Engineer: This site on bacterial alpha-ribazole phosphatase mixes aromatic side chains with charged groups and exposed loop backbone. How does a small binder cover the greasy parts without leaving the polar ones stranded from water?

The target is: MKLYFIRHTAVDVAQGVCYGWSDVGLKESFKDEANTVFEQIEAIKFDQVYTSPLSRCTKLANYCGYANAIVDGRLKELNFGDWEMQKWDDIQDPNLQNFYNDWLNIAATNGESFADLYKRFVEFINTLPTNIEKAAIFTHGGIINCGRVYAGVTTVANMFNHTPSYGSVTVLDIFPNLDLNKG

The starting minibinder, 65 residues long, is: MKKIFNLSKFTKEELKEEMKELFKEGLFESEEFLEKRVSALFFVYFFNGDDGKVSEDELELFILR

Here is the predicted structure of the unmutated complex.
Amino acid sequence: MKLYFIRHTAVDVAQGVCYGWSDVGLKESFKDEANTVFEQIEAIKFDQVYTSPLSRCTKLANYCGYANAIVDGRLKELNFGDWEMQKWDDIQDPNLQNFYNDWLNIAATNGESFADLYKRFVEFINTLPTNIEKAAIFTHGGIINCGRVYAGVTTVANMFNHTPSYGSVTVLDIFPNLDLNKG
Amino acid sequence: MKKIFNLSKFTKEELKEEMKELFKEGLFESEEFLEKRVSALFFVYFFNGDDGKVSEDELELFILR
């Protein structure tokens, strides 16, 4: 199946502030950015449309005409837990150093690791109906990189060499781990 | 004085060399330490959606943690 991963538009958060699960607002450029997203996808007929429940994603989905998008909490950004809405430079939690040294396996305090994010992404993929040919997914940069790793177009080590921009559309050929071999 | 770096313009290897030039090599305990700090830097500024923009002061503070 082809999945169209759509990153939300620019957020109204001060530079250097940590956020993930926090429901932050959007910059005033929203309409211009959303029009650019719409132009990229308007000609595509999606069998299903999914969205993160966070308003930065649902607002874009609604603007593009998908008010009935299926909301799935597994499409949320990484949960930074206790660090949310603090400047990264102001976080005094001793666990921050552990996270910096191994964010793949070490969770943010009362939050998630990248492995936790990837696990819930794979669970989402494995619940997709088998008859989907094309789906749109309104989500966040972390989930998009999970998709890129899953599809084999990057690795965890290399995924930050090319990052999805605000309002980008990333198209991936995804093959869910289905019961094809259980047969 | 504050310079803005766009991390999207660097590979991890290019940024490692830039950090060695900006900060004396003696600040890094090992190549492995530098590799981990660069990986963490990309993680932090990628997930916040700043398109990889970081000030020189933020970069220096991040290294010294």
């Amino acid at each position: 199946m082809k999945l169209y991963f759509i990153r939300h538009t620019a957020v109204d958060v001060a530079q250097g502030v940590c956020y993930g699960w926090s429901d932050v607002g959007l910059k005033e450029s929203f309409k211009d950015e959303a029009n650019t997203v719409f132009e990229q996808i308007e000609a595509i007929k999606f069998d299903q449309v999914y969205t993160s429940p966070l308003s930065r994603c649902t607002k874009l989905a609604n603007y593009c005409g998908y008010a009935n998008a299926i909301v799935d909490g597994r499409l949320k950004e990484l949960n930074f837990g206790d660090w949310e809405m603090q400047k990264w430079d102001d976080i005094q939690d001793p666990n921050l150093q552990n996270f910096y040294n191994d964010w793949l396996n070490i969770a943010a305090t009362n939050g998630e690791s990248f492995a936790d994010l990837y696990k819930r992404f794979v669970e989402f993929i494995n619940t997709l109906p088998t008859n989907i040919e094309k789906a749109a997914i309104f989500t966040h940069g972390g989930i998009i990189n999970c998709g890129r790793v899953y599809a084999g177009v990057t690795t965890v080590a290399n995924m930050f060499n090319h990052t999805p921009s605000y309002g980008s559309v990333t198209v991936l050929d995804i093959f869910p781990n289905l019961d094809l071999n259980k047969g | 004085m504050k310079k803005i770096f766009n991390l999207s313009k660097f590979t991890k290897e290019e940024l490692k060399e830039e950090m060695k030039e900006l900060f004396k090599e003696g600040l890094f305990e090992s190549e492995e330490f530098l590799e981990k700090r660069v990986s963490a830097l990309f993680f932090v500024y990628f997930f916040n959606g700043d398109d990889g923009k970081v000030s020189e002061d933020e970069l220096e503070l991040f290294i010294l943690r």

Analyst: That can be weighed step by step, each variant against the running best. All structures and binding outcomes here are computed, and none is supported by experiment.

Engineer: What does K12Q+F42Y do, in the binder's first and second helices?

Analyst: Predicted affinity increases greatly, and both substitutions are carried forward. Gln12 keeps the hydrogen bond Lys12 makes to the backbone of target Ala157 and adds bonds to target Asn161. Tyr42 rests on target Phe160, as Phe42 does. Binder Thr11 and Asp50 also pick up target Asn161 and Gln15, respectively. The richer polar network may explain the gain, but neither substitution is isolated.

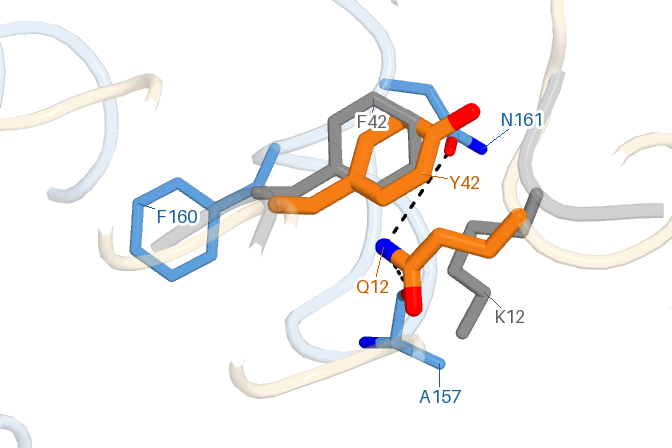
K12Q+F42Y near target Ala157, Phe160 and Asn161, with old side chains gray, new ones orange and target residues blue. Each close-up shows one of several predicted models, with close polar atoms joined by dashes; the description keeps to bonds found in a majority of the models.

Engineer: And F43Q, in the second helix?

Analyst: It is computed to be strongly unfavorable. Binder Phe43 nestles among target Phe80, Phe99, Trp103 and Phe160, whereas with Gln43 no reliable complex emerges. A polar amide is probably a poor occupant of this aromatic pocket.

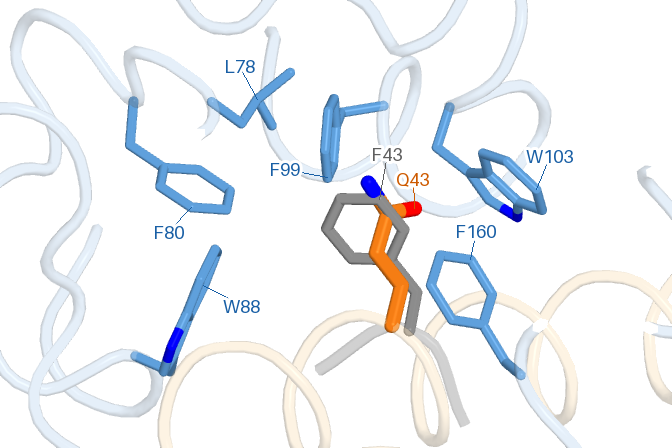
F43Q amid target Phe80, Phe99, Trp103 and Phe160.

Engineer: What about S39F, a helical turn earlier?

Analyst: That variant is predicted to bind far more weakly. Binder Ser39 hydrogen-bonds to target Trp103, and the Phe39 design cannot be placed with confidence. The lost hydroxyl, the added bulk or both could be responsible.

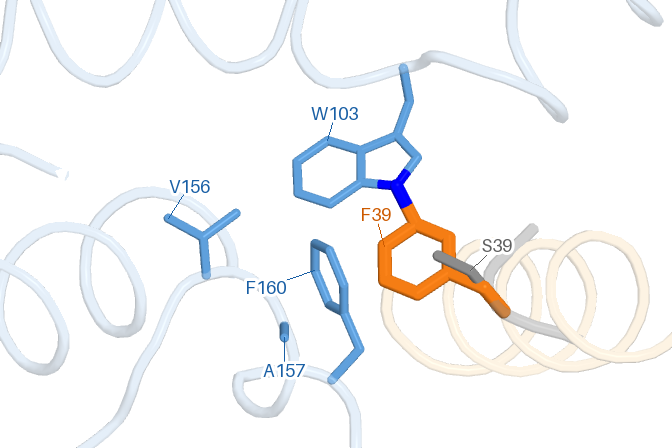
S39F beside target Trp103, Val156, Ala157 and Phe160.

Engineer: How does E21R+K36R+R37K+D50S fare?

Analyst: Predicted affinity decreases, so the running best stands. Binder Arg37 hydrogen-bonds to target Gln97 and lies against Tyr100, while Lys37 only grazes Gln97. Arg36 has a looser hold on target Asn101 than Lys36, and Ser50 touches target Gln15 without the hydrogen bond of Asp50. Binder position 21 makes no lasting contact either way. Several small losses may add up.

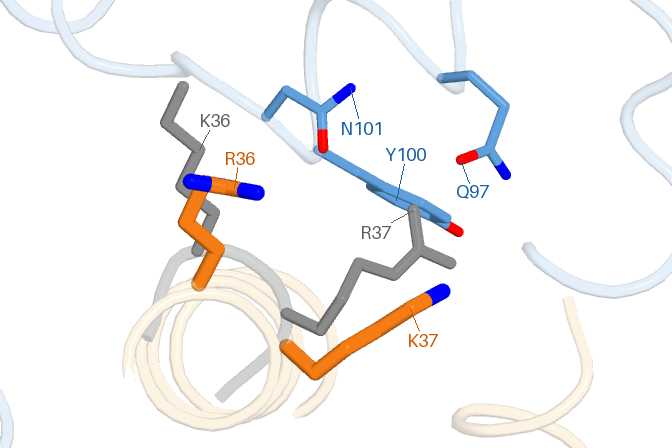
R37K+K36R with target Gln97, Tyr100 and Asn101.

Engineer: What happens with N48S, in the loop after the second helix?

Analyst: This step is computed to be favorable, and Ser48 joins the running best. It gives up the hydrogen bonds of Asn48 to the backbone of target Gly16 and Val17 but stays against Gly16. Its binder neighbors gain bonds instead: the Phe47 backbone to target Trp88, Gly49 to target Val17, and Asp50 to target Gly16. The shorter side chain plausibly lets the whole loop settle better.

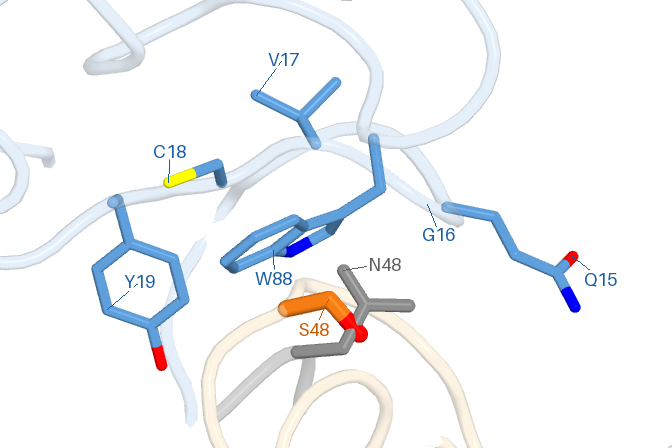
N48S alongside target Gly16, Val17, Tyr19 and Trp88.

Engineer: And F47V, next door?

Analyst: Predicted affinity decreases sharply. Binder Phe47 contacts target Glu77, Phe80, Gly142 and Phe160. Val47 no longer reaches Gly142, and the loop's hydrogen bonds to target Trp88, Gln15, Gly16 and Val17 disappear, although others form. Valine seems too short to fill the space and hold the loop in place.

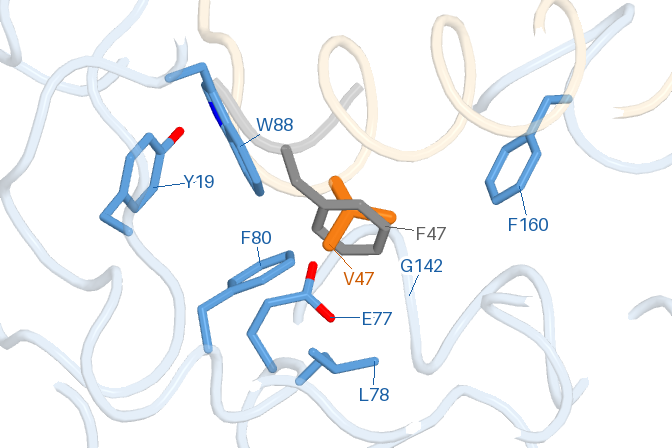
F47V among target Glu77, Phe80, Trp88, Gly142 and Phe160.

Engineer: What comes of A40I+F43Y+S48P+R65K?

Analyst: The combination is computed to be highly unfavorable. In the running best, Ala40 lies on target Tyr100, Phe43 fills the aromatic pocket, Ser48 meets target Gly16, and Arg65 pairs with target Asp89. The variant has no trustworthy bound arrangement to compare. Crowding, a buried hydroxyl or a constrained loop are all possible causes.

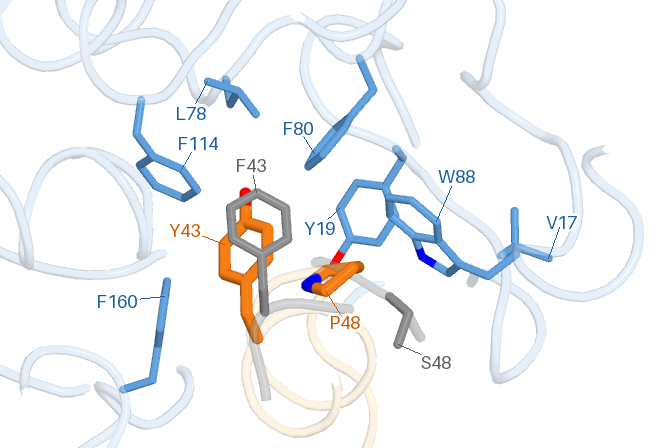
F43Y+S48P with target Val17, Tyr19, Phe80, Trp88 and Phe160.

Engineer: F46E puts a charge at the end of the second helix. What follows?

Analyst: Predicted affinity is about the same, and the substitution is not adopted at this step. Binder Phe46 leans on target Gly141, Phe160 and Thr163. Glu46 still touches Phe160 and Thr163, hydrogen-bonds to the latter and forms a salt bridge with target Arg7. Those bonds may just repay the cost of losing the ring and taking a carboxylate out of water.

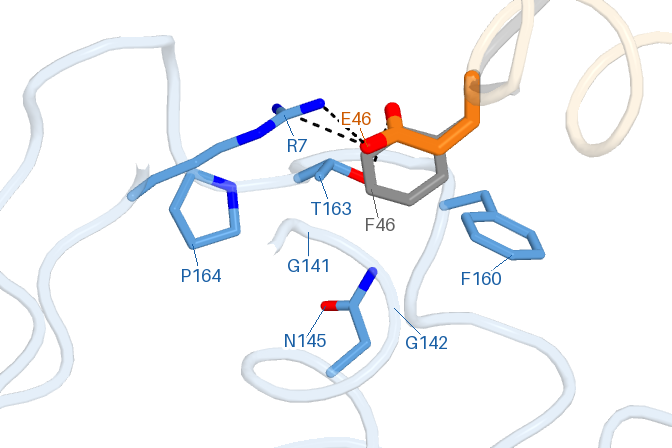
F46E near target Arg7, Gly141, Phe160 and Thr163.

Engineer: What about V44Y, in the same helix?

Analyst: It is computed to be roughly neutral, so Val44 stays. The valine touches target Trp88 and Tyr100, while Tyr44 touches only Trp88. Contacts elsewhere are both gained and lost, and they apparently balance.

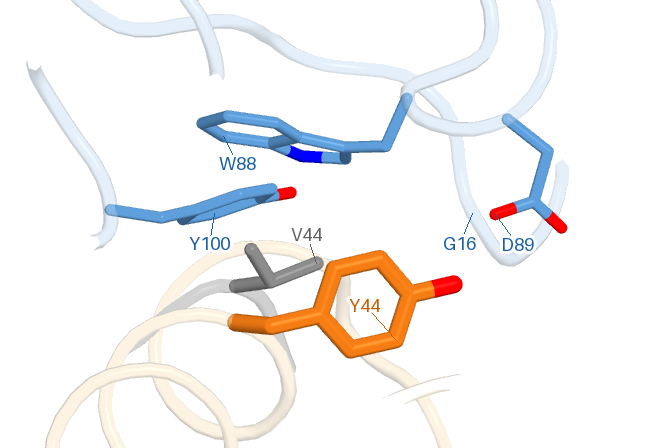
V44Y beside target Trp88, Asp89 and Tyr100.

Engineer: How does F43V compare?

Analyst: The design is predicted to bind more weakly. Binder Val43 retains target Phe99, Trp103 and Phe160 but loses Phe80. Together with the glutamine result, this suggests that the pocket wants both a nonpolar side chain and the reach of a ring.

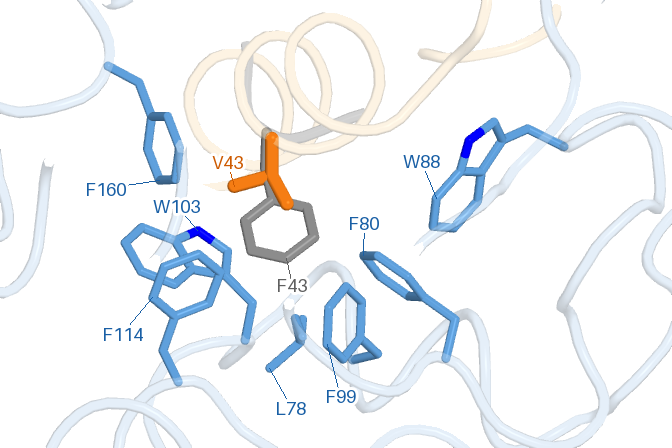
F43V amid target Phe80, Phe99, Trp103 and Phe160.

Engineer: And R65K alone, at the binder's C-terminus?

Analyst: There is essentially no change in predicted affinity, and Arg65 remains. Either side chain forms a salt bridge with target Asp89, so the positive charge seems to suffice. This substitution alone is therefore unlikely to explain the result of A40I+F43Y+S48P+R65K.

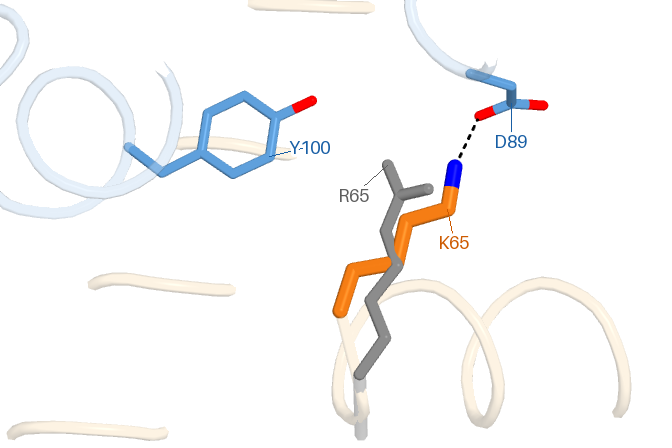
R65K with target Asp89 and Tyr100.

Engineer: What does Q12T+F47W give?

Analyst: A large decrease in predicted affinity. Binder Thr12 keeps the bonds to target Asn161 but lacks the one Gln12 makes to Ala157. Binder Trp47 keeps the packing partners of Phe47 and hydrogen-bonds to target Glu77, but loses the backbone bond to target Trp88. These modest changes hardly explain so large a drop. The indole may be too bulky, though its effect cannot be separated from that of Thr12.

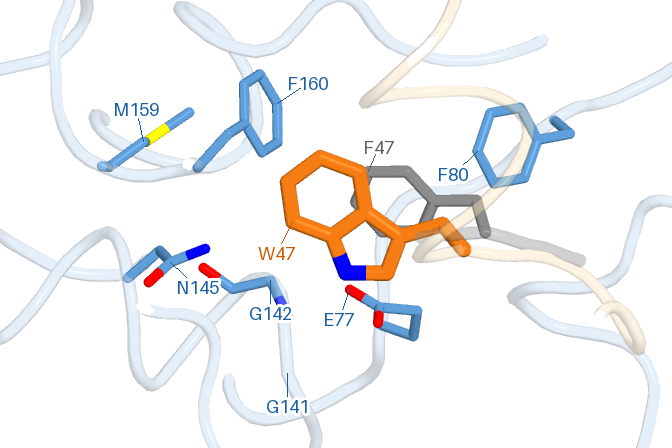
F47W among target Glu77, Phe80, Gly142 and Phe160.

Engineer: What is the effect of G49P, in the binder's loop?

Analyst: The variant is predicted to bind more tightly and becomes the running best. Gly49 offers a backbone hydrogen bond to target Val17, which Pro49 trades for packing against target Val13 and Tyr19. Binder Phe43 also gains target Trp88, while the Phe47 backbone loses its bond there. Proline adds nonpolar surface and may stiffen the loop in a suitable shape.

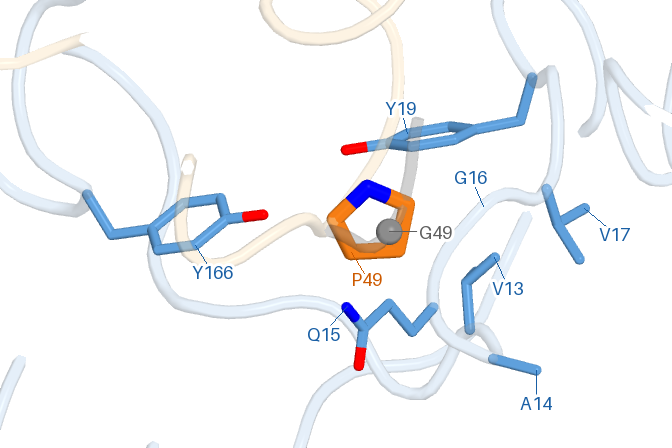
G49P alongside target Val13, Val17 and Tyr19.

Engineer: And K36R+F46E+D50S+F62W?

Analyst: Predicted affinity increases, and all four are carried forward. Binder Glu46 again exchanges some ring packing for the salt bridge to target Arg7 and a hydrogen bond to Thr163. Arg36 and third-helix Trp62 keep their predecessors' target partners, Asn101 and Tyr100, while Ser50, like Asp50, only brushes target Gln15. The binder's Phe47 backbone regains target Trp88. No single substitution earns the credit: F46E alone is neutral in an earlier design, and K36R and D50S also appear in an unfavorable set.

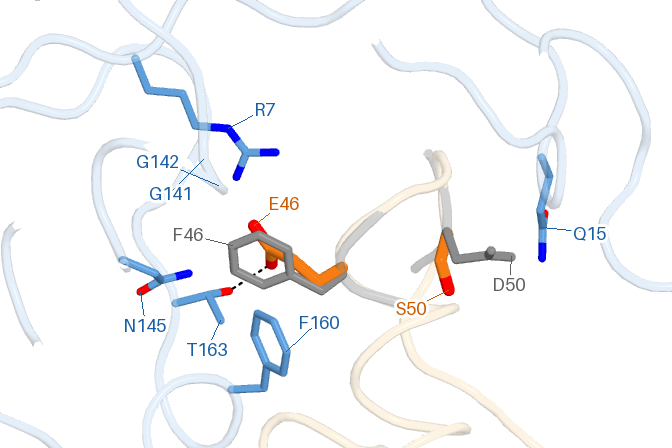
F46E+D50S near target Arg7, Gln15, Phe160 and Thr163.

Engineer: What about F47S?

Analyst: It is computed to be unfavorable, so Phe47 stays. Binder Ser47 touches target Phe80 and Trp88 but gives up Glu77, Gly142 and Phe160, and binder Glu46 loses its salt bridge to target Arg7. As with valine, a smaller side chain seems to leave a gap and unsettle its neighbors.

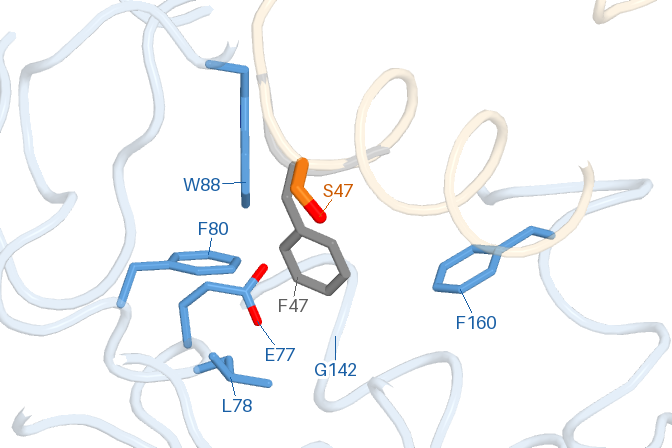
F47S among target Glu77, Phe80, Trp88, Gly142 and Phe160.

Engineer: Which design is best overall?

Analyst: The one carrying K12Q+K36R+F42Y+F46E+N48S+G49P+D50S+F62W. It is predicted to bind far more tightly than the start, with a confidently modelled interface.

Its sequence is: MKKIFNLSKFTQEELKEEMKELFKEGLFESEEFLERRVSALYFVYEFSPSDGKVSEDELELWILR

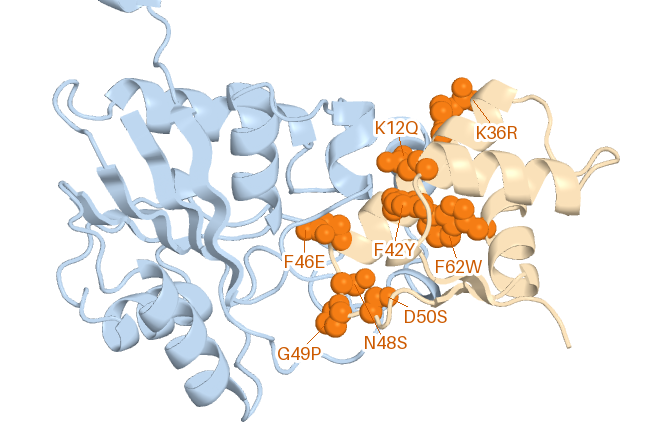
The whole final complex, with the target pale blue, the binder pale orange and side chains that differ from the start as orange spheres.

Engineer: So what does this target want from a binder?

Analyst: The predictions favor a core of two binder phenylalanines: Phe43 among target Phe80, Trp88, Phe99, Trp103 and Phe160, and Phe47 reaching toward target Glu77 and Gly142. They also favor a small hydrogen-bonding Ser39 beside target Trp103, and a compact Ser48 and Pro49 against the target loop from Val13 to Tyr19.

Around that core, the favored design matches polar groups: binder Gln12 with target Ala157 and Asn161, Arg37 with target Gln97, and Glu46 with target Arg7, although support for these comes from combined substitutions. The binder tolerates valine or tyrosine at 44, phenylalanine or glutamate at 46, and arginine or lysine at 65. The predictions argue against smaller or polar side chains at 43 and 47 and a bulky ring at 39, and, less certainly, against enlarging either core phenylalanine.